# Side-chain swaps in a nanobody against the ribonuclease P protein

The target is the protein component of ribonuclease P, the enzyme that trims precursor tRNAs, from Gloeobacterales. The site spans one face of a helix and a nearby strand, along with adjoining loops.

Target sequence: MLPKCHRLRRHRDFEQVHRRGRRHSTARLHLLILRDDGGASRIGITTSRKVGNAVRRNRWRRLIRESLREVLPKIAPGYKIVVVVRSQPQEAEVPAYLEVRAEVHSLLLTSGVLAEGSTGA

Starting nanobody: QLQLVESGGGLVQAGGSMRLSCAASGSISGYNMGWHRQAPGKQRELVAAIVRSIILYDDSVKGRFTISRDNTKNTVYLQMNSLKVEDTAVYYCARLPVGTDPPTNYWGQGTQVTVSS

The predicted pose of the binder on its target:
């Protein structure tokens, strides 16, 4: 799991990010980001109800969470972030971990929330 | 359109080393780049990636393979050490797309790597 200080938990916060956040996308993921007043950036993961059954959704969440943990010290402070798994074709398999890692890291870099010079703090 | 040509494969004994090269027809600066492999009867799989400043490896090759790039030569490399028979595959390099497009890979012919026991 992500450390508590980096978890977006409140329903209200997810709604705010969905309503007001900027969106960056790949074929499989949306990254929604909203500036916050301070502190460590907080990250939530949601799945579209069209992603699949509970097993498939939990695998997606696990792979995204692991990908985020790897770069967490480099994520710029002061954001609320939601990673959304987009709907997939019914027969699509959940990608291998390295593919998920590459997509997540690419989105974080493209959006500018992956900060240069952040050390592993 | 960017063309990618893989080279450097061949036959090697287990435990040996090999370096693959991927020559691009144009600038690769600013692109995410990766090496995929496809073993007989298996799906093509990403084994190493450069995502801007971040380098990622599949667990099966971590510590043995090293991906690198030379932007002045528009070339991506894969140094493979401590090769195992299960590393036998056709290796492809690819530009990893950014944005909403699915990973549409500009694939060449690839380069065969065969590891003998």
């Amino acid at each position: 799991m992500l450390p508590k200080c980096h978890r977006l938990r409140r329903h209200r916060d997810f709604e705010q990010v969905h309503r007001r956040g900027r969106r960056h996308s790949t074929a499989r993921l949306h990254l929604l980001i909203l500036r916050d007043d301070g502190g460590a950036s907080r990250i939530g993961i949601t799945t579209s109800r069209k992603v699949g059954n509970a097993v498939r959704r939990n695998r997606w969440r696990r792979l995204i969470r692991e990908s985020l943990r790897e770069v967490l010290p480099k994520i710029a402070p002061g954001y609320k972030i939601v990673v959304v798994v987009r709907s997939q074709p019914q027969e699509a398999e959940v990608p291998a971990y390295l593919e998920v890692r590459a997509e997540v890291h690419s989105l974080l870099l493209t959006s500018g929330v992956l900060a240069e010079g952040s050390t592993g703090a | 359109q960017l063309q990618l040509v893989e080279s450097g494969g061949g036959l090697v004994q287990a435990g040996g080393s090999m370096r693959l090269s991927c020559a691009a027809s144009g600038s690769i600066s600013g692109y995410n780049m990766g090496w995929h492999r496809q073993a007989p009867g298996k799906q093509r799989e990403l084994v190493a990636a450069i995502v801007r400043s971040i380098i990622l490896y599949d667990d099966s090759v971590k510590g043995r393979f090293t991906i690198s790039r030379d932007n002045t030569k528009n070339t991506v490399y894969l140094q493979m050490n401590s090769l195992k028979v299960e590393d036998t595959a056709v290796y492809y390099c690819a530009r990893l797309p950014v944005g909403t497009d699915p990973p549409t890979n500009y694939w060449g012919q690839g380069t065969q790597v065969t590891v003998s026991s």

All structures and binding changes here come from a computational model judging predicted interfaces, and none is measured. Every swap is made in the nanobody and compared with the parent sequence, the best design so far. Numbering runs sequentially along each chain, without an antibody scheme.

## Ser53 to Lys

Ser53, in the binding loop CDR2, only grazes target Glu116. With lysine here, predicted binding comes out far weaker than for the parent sequence. The variant has no reliable pose, and the contacts do not explain why a positive charge fares badly near a glutamate.

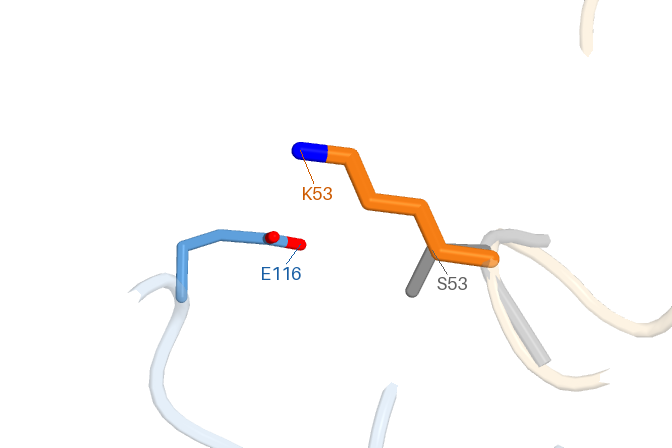
Ser53 to Lys laid onto the parent's pose near target Glu116, with the old side chain gray, the new one orange and the target blue. Each close-up shows one of several predicted models, with close polar atoms joined by dashes; the text goes by what most predictions agree on, which may be fewer bonds.

## Thr100 to Ser

Thr100, in CDR3, makes a backbone-to-backbone hydrogen bond with target Ser25. In the serine variant, modelled recognition is poorer, and the pose is uncertain. Threonine's branched side chain may help hold the backbone extended for pairing.

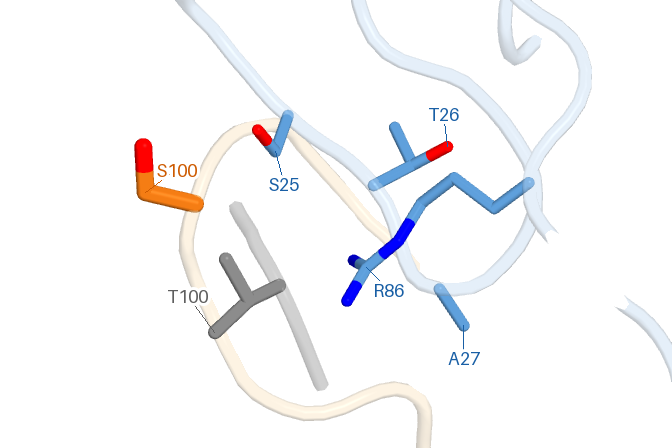
Thr100 to Ser, with target Ser25, Thr26, Ala27 and Arg86.

## Gly99 to Ile

Gly99, also in CDR3, brushes target Ser25, Thr26 and Ala27. If isoleucine is introduced, the prediction is essentially no change. It finds no lasting target contact, so the added bulk seems to go unused. Glycine stays.

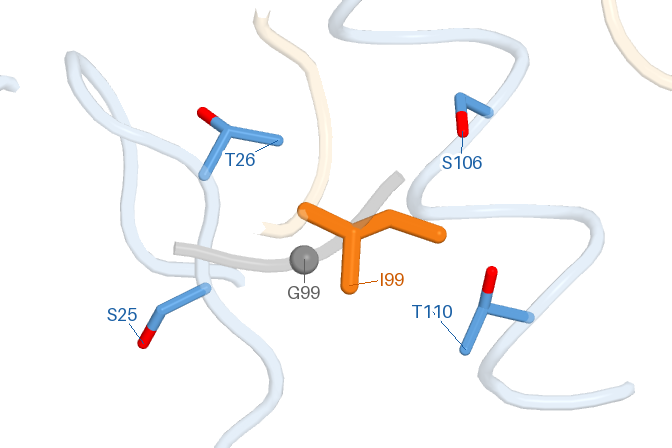
Gly99 to Ile, with target Ser25, Thr26, Ser106 and Thr110.

## Leu56 to Asp

Leu56, in CDR2, lies against Leu98, Arg101, Ala102 and His105 of the target helix. The aspartate variant is predicted to be a far weaker binder and cannot be placed reliably. Burying a charge where leucine fitted is probably costly, even with a target arginine nearby.

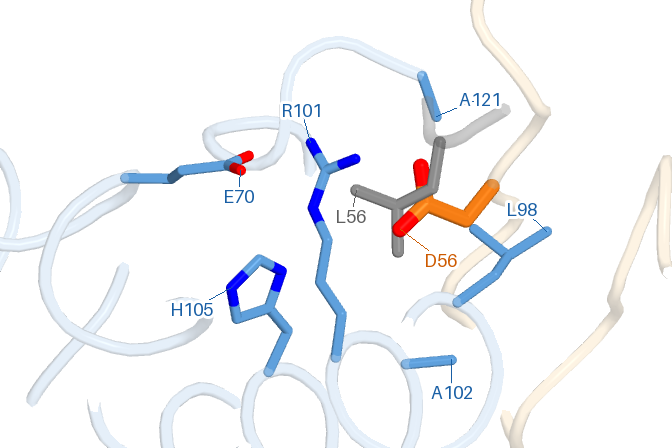
Leu56 to Asp, with target Leu98, Arg101, Ala102 and His105.

## Val51 to Tyr

Val51, in CDR2, nestles against target Ala102, His105 and Ser106. With tyrosine, computed binding comes out far weaker. No convincing pose emerges, perhaps because the ring is too large to sit so close to the helix.

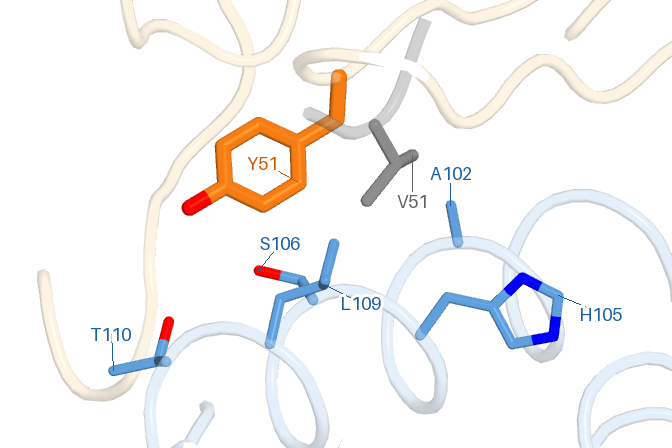
Val51 to Tyr laid onto the parent's pose, with target Ala102, His105 and Ser106.

## Arg52 to Tyr

Arg52, in CDR2, rests on target Leu109. In the tyrosine variant, predicted recognition is poorer, with no dependable pose. A rigid ring may be an imperfect substitute for arginine's long, flexible, charged side chain.

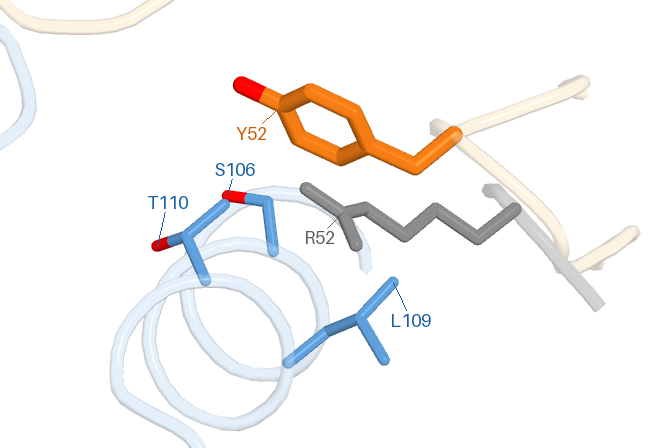
Arg52 to Tyr, with target Ser106, Leu109 and Thr110.

## Ile54 to Leu and Ile55 to Thr

In CDR2, Ile54 skims target Val71, His105 and Leu114, while Ile55 has no consistent target contact. If both swaps are introduced, the computed verdict is improvement, and this variant becomes the parent sequence.

Leu54 settles against target His105 and Leu109, and binder Arg52 gains contact with target Glu116. Thr55 still has no steady partner. Leucine's shape may fit the helix better, but neither swap can be credited alone.

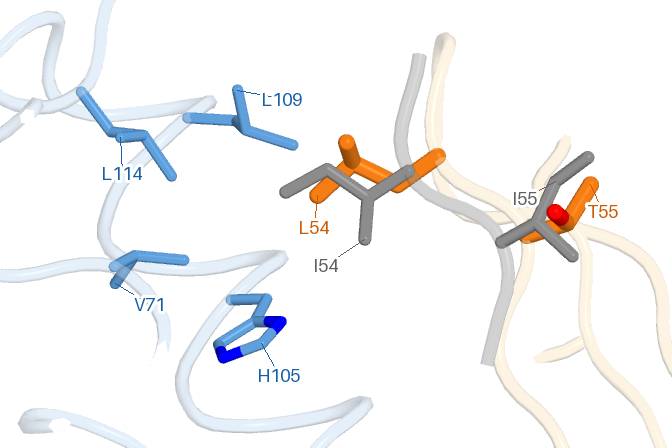
Ile54 to Leu and Ile55 to Thr, with target Val71, His105, Leu109 and Leu114.

## Arg52 to Ser

Arg52 now lies along target Leu109 and Glu116, forming a salt bridge with the latter. The serine variant is expected to be a far weaker binder. Its pose is unresolved, but a short, neutral side chain would presumably give up both packing and charge pairing.

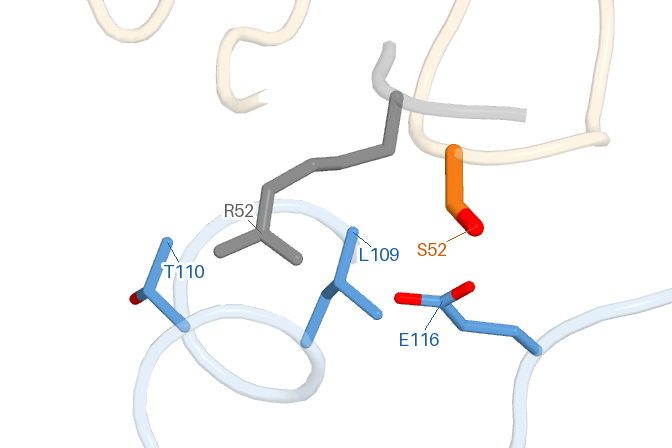
Arg52 to Ser, with target Leu109, Thr110 and Glu116.

## Arg52 to Tyr, revisited

This time tyrosine replaces an arginine that engages target Glu116 as well as Leu109. With this swap, modelled binding comes out weaker. The ring meets target Ser106, Leu109 and Thr110, but the salt bridge is gone, as is binder Asn32's hydrogen bond to target Ser106. The new packing apparently cannot repay those losses.

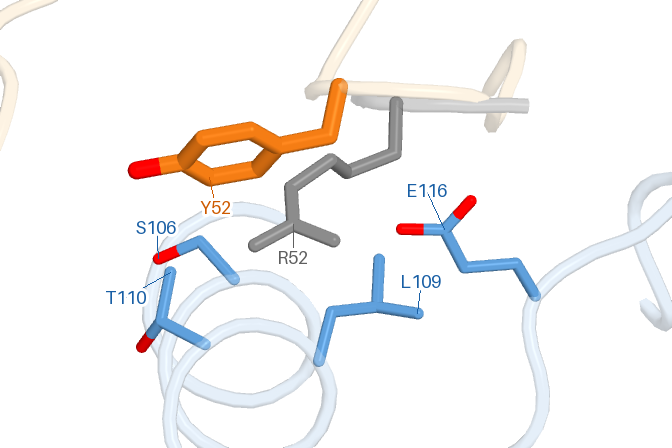
Arg52 to Tyr, with target Ser106, Leu109, Thr110 and Glu116.

## Asp58 to Glu

Asp58, in CDR2, just reaches target Leu98. In the glutamate variant, predicted recognition is intact. The contact remains marginal and the charge is the same, which may be why the extra length matters little. The parent sequence keeps aspartate.

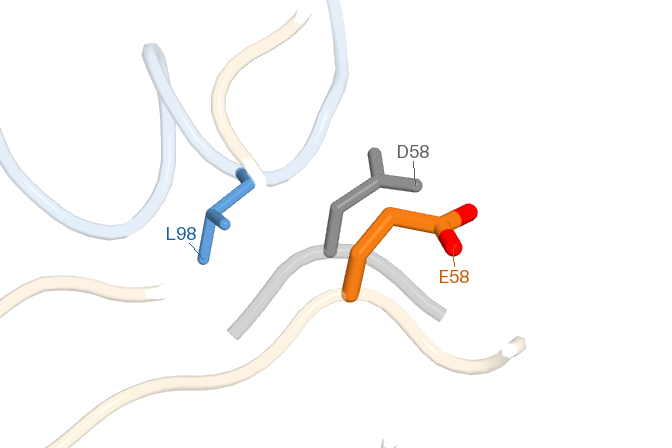
Asp58 to Glu, with target Leu98.

## Leu54 to Tyr and Leu56 to Thr

Leu54 covers target His105 and Leu109, and Leu56 covers target Leu98, Arg101 and Ala102. If both are swapped, the predicted verdict is severe impairment, with no trustworthy pose. Tyrosine could crowd the helix, threonine could leave a gap, or both.

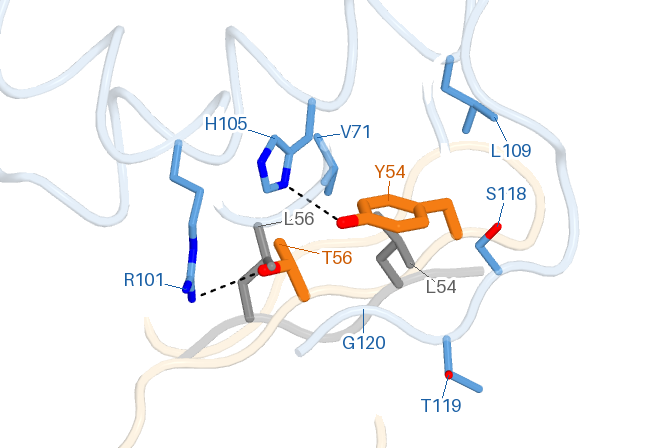
Leu54 to Tyr and Leu56 to Thr, with target Arg101, His105 and Leu109.

## Arg52 to Lys

Lysine keeps the positive charge of Arg52, which touches target Leu109 and pairs with target Glu116. This variant is modelled as a far weaker binder, and its placement is uncertain. Charge alone seems insufficient: lysine lacks the reach and hydrogen-bonding geometry of arginine's flat guanidinium group.

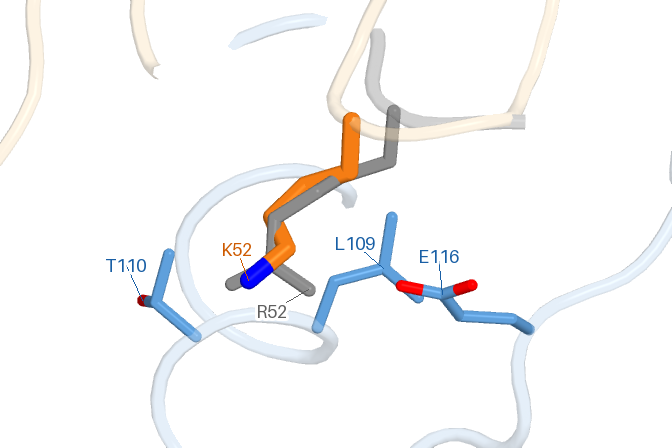
Arg52 to Lys, with target Leu109, Thr110 and Glu116.

## Val51 to Leu and Leu56 to Thr

Val51 sits against target Ala102 and Ser106, and Leu56 against target Leu98, Arg101 and Ala102. With both swaps, predicted binding comes out far weaker, without a clear pose. Enlarging one side chain and shrinking the other may spoil a close fit. Both variants containing Thr56 fare badly, though neither isolates it.

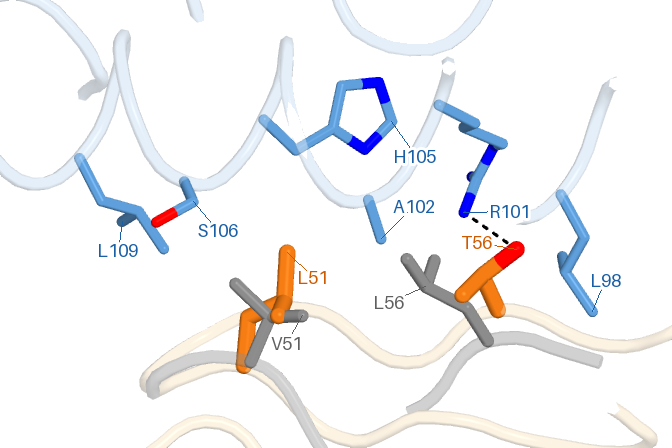
Val51 to Leu and Leu56 to Thr, with target Leu98, Arg101, Ala102 and Ser106.

## Asp58 to His

Asp58 has only its glancing contact with target Leu98. In the histidine variant, computed recognition is far poorer, and no firm pose is found. The contacts do not explain this, although the tolerance of glutamate suggests that negative charge matters.

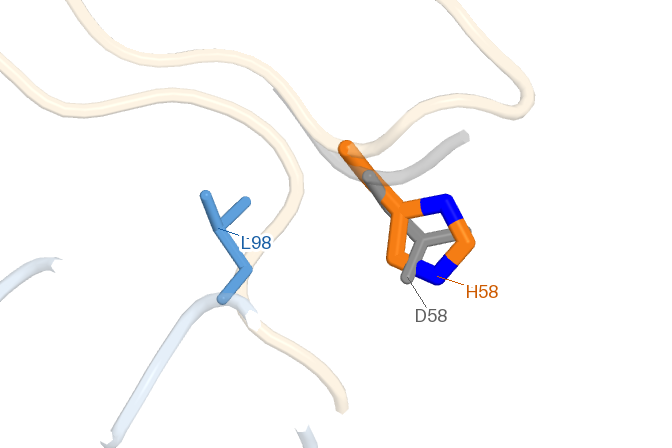
Asp58 to His, with target Leu98.

## Arg52 to Ala

Arg52 spans target Leu109 and Glu116. If alanine is introduced, the prediction is a large impairment. The variant cannot be positioned with confidence, and a methyl group probably supplies neither arginine's salt bridge nor the packing that tyrosine offers.

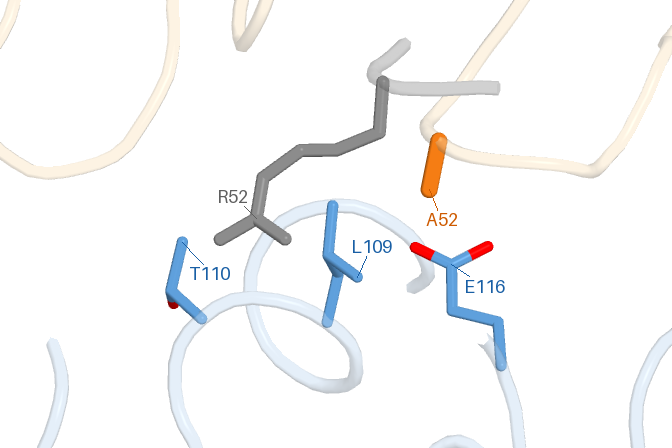
Arg52 to Ala, with target Leu109, Thr110 and Glu116.

## Asn32 to Leu

Asn32, in CDR1, hydrogen-bonds to target Ser106. The leucine variant is predicted to be a far stronger binder and becomes the parent sequence.

Leu32 fits against target Ala102 and Ser106, while binder Val51 loses touch with that alanine. Binder Leu56 regains target His105, binder Val98 meets target Thr110, and binder Gly99 forms a backbone-to-backbone hydrogen bond with target Ser25. Covering the helix's small side chains with a nonpolar group seems worth more than a hydrogen bond that water could also supply.

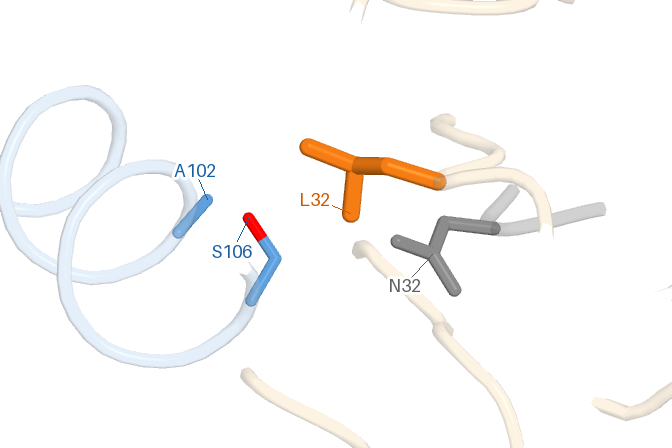
Asn32 to Leu, with target Ala102 and Ser106.

## Pro97 to Gly

Pro97, in CDR3, lightly touches target Ser25, Thr26 and Ala27. With glycine, modelled binding comes out stronger, and the swap is carried forward.

Gly97's own contacts are just as faint, but binder Val98 now reaches target Leu107, while binder Leu56 loses target His105. Removing proline's backbone constraint may let the loop settle more closely.

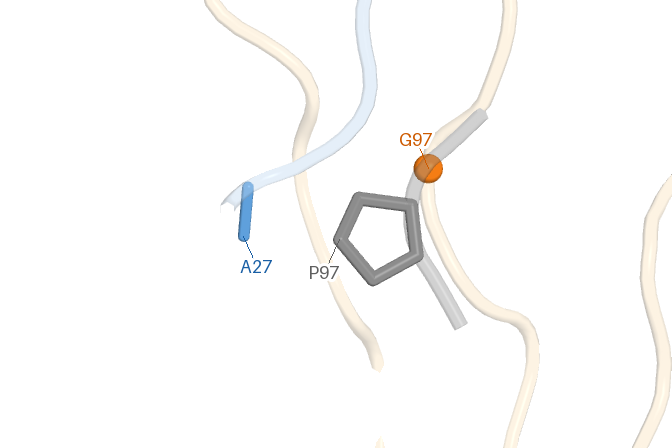
Pro97 to Gly, with target Ala27.

## Val98 to Thr

Val98, in CDR3, is tucked among target Thr26, Ser106, Leu107 and Thr110. In the threonine variant, predicted recognition is about the same, so valine stays. Thr98 only grazes target Ser25, Thr26 and Ser106, and binder Asp101 loses its salt bridges to target Arg23 and Arg86. The contacts do not explain why this costs so little.

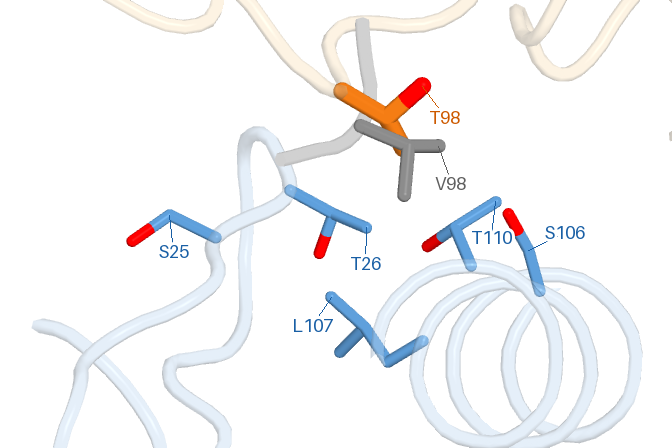
Val98 to Thr, with target Thr26, Ser106, Leu107 and Thr110.

## The resulting nanobody

The best design overall carries Asn32 to Leu, Ile54 to Leu, Ile55 to Thr and Pro97 to Gly. It is predicted to bind far better than the start, with a confidently modelled interface.

Final sequence: QLQLVESGGGLVQAGGSMRLSCAASGSISGYLMGWHRQAPGKQRELVAAIVRSLTLYDDSVKGRFTISRDNTKNTVYLQMNSLKVEDTAVYYCARLGVGTDPPTNYWGQGTQVTVSS

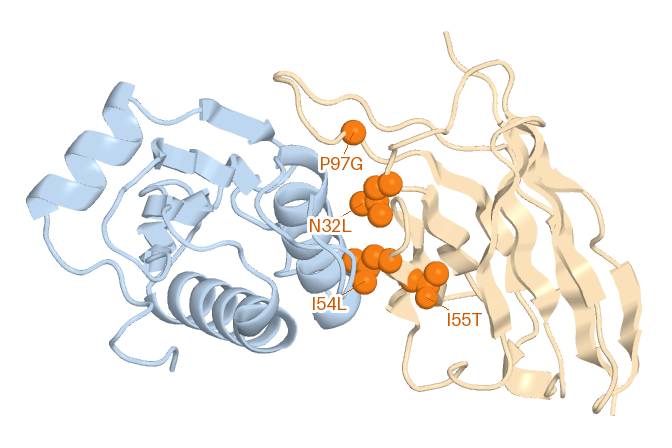
The final complex, with the target pale blue, the binder pale orange and side chains that differ from the start as orange spheres.

## What this target wants from a binder

The predictions favor modestly sized nonpolar side chains along the target helix. Binder Leu32 covers target Ala102 and Ser106, supported by binder Val51, Leu54, Leu56 and framework Leu46. At binder position 52, arginine beats every replacement tried, and in the final model it pairs with target Glu116 and hydrogen-bonds to the backbone of target Leu109. Binder Ser53 hydrogen-bonds to the same glutamate.

In CDR3, the predictions prefer glycine to proline at 97 and threonine to serine at 100, possibly to support backbone pairing with target Ser25. Binder Val98 adds packing and Asp101 adds salt bridges, though these appear less essential.

The swaps to avoid, on these predictions, are a large ring at 51, lysine at 53, aspartate at 56, histidine in place of an acid at 58, and threonine at 56 combined with a larger residue at 51 or 54.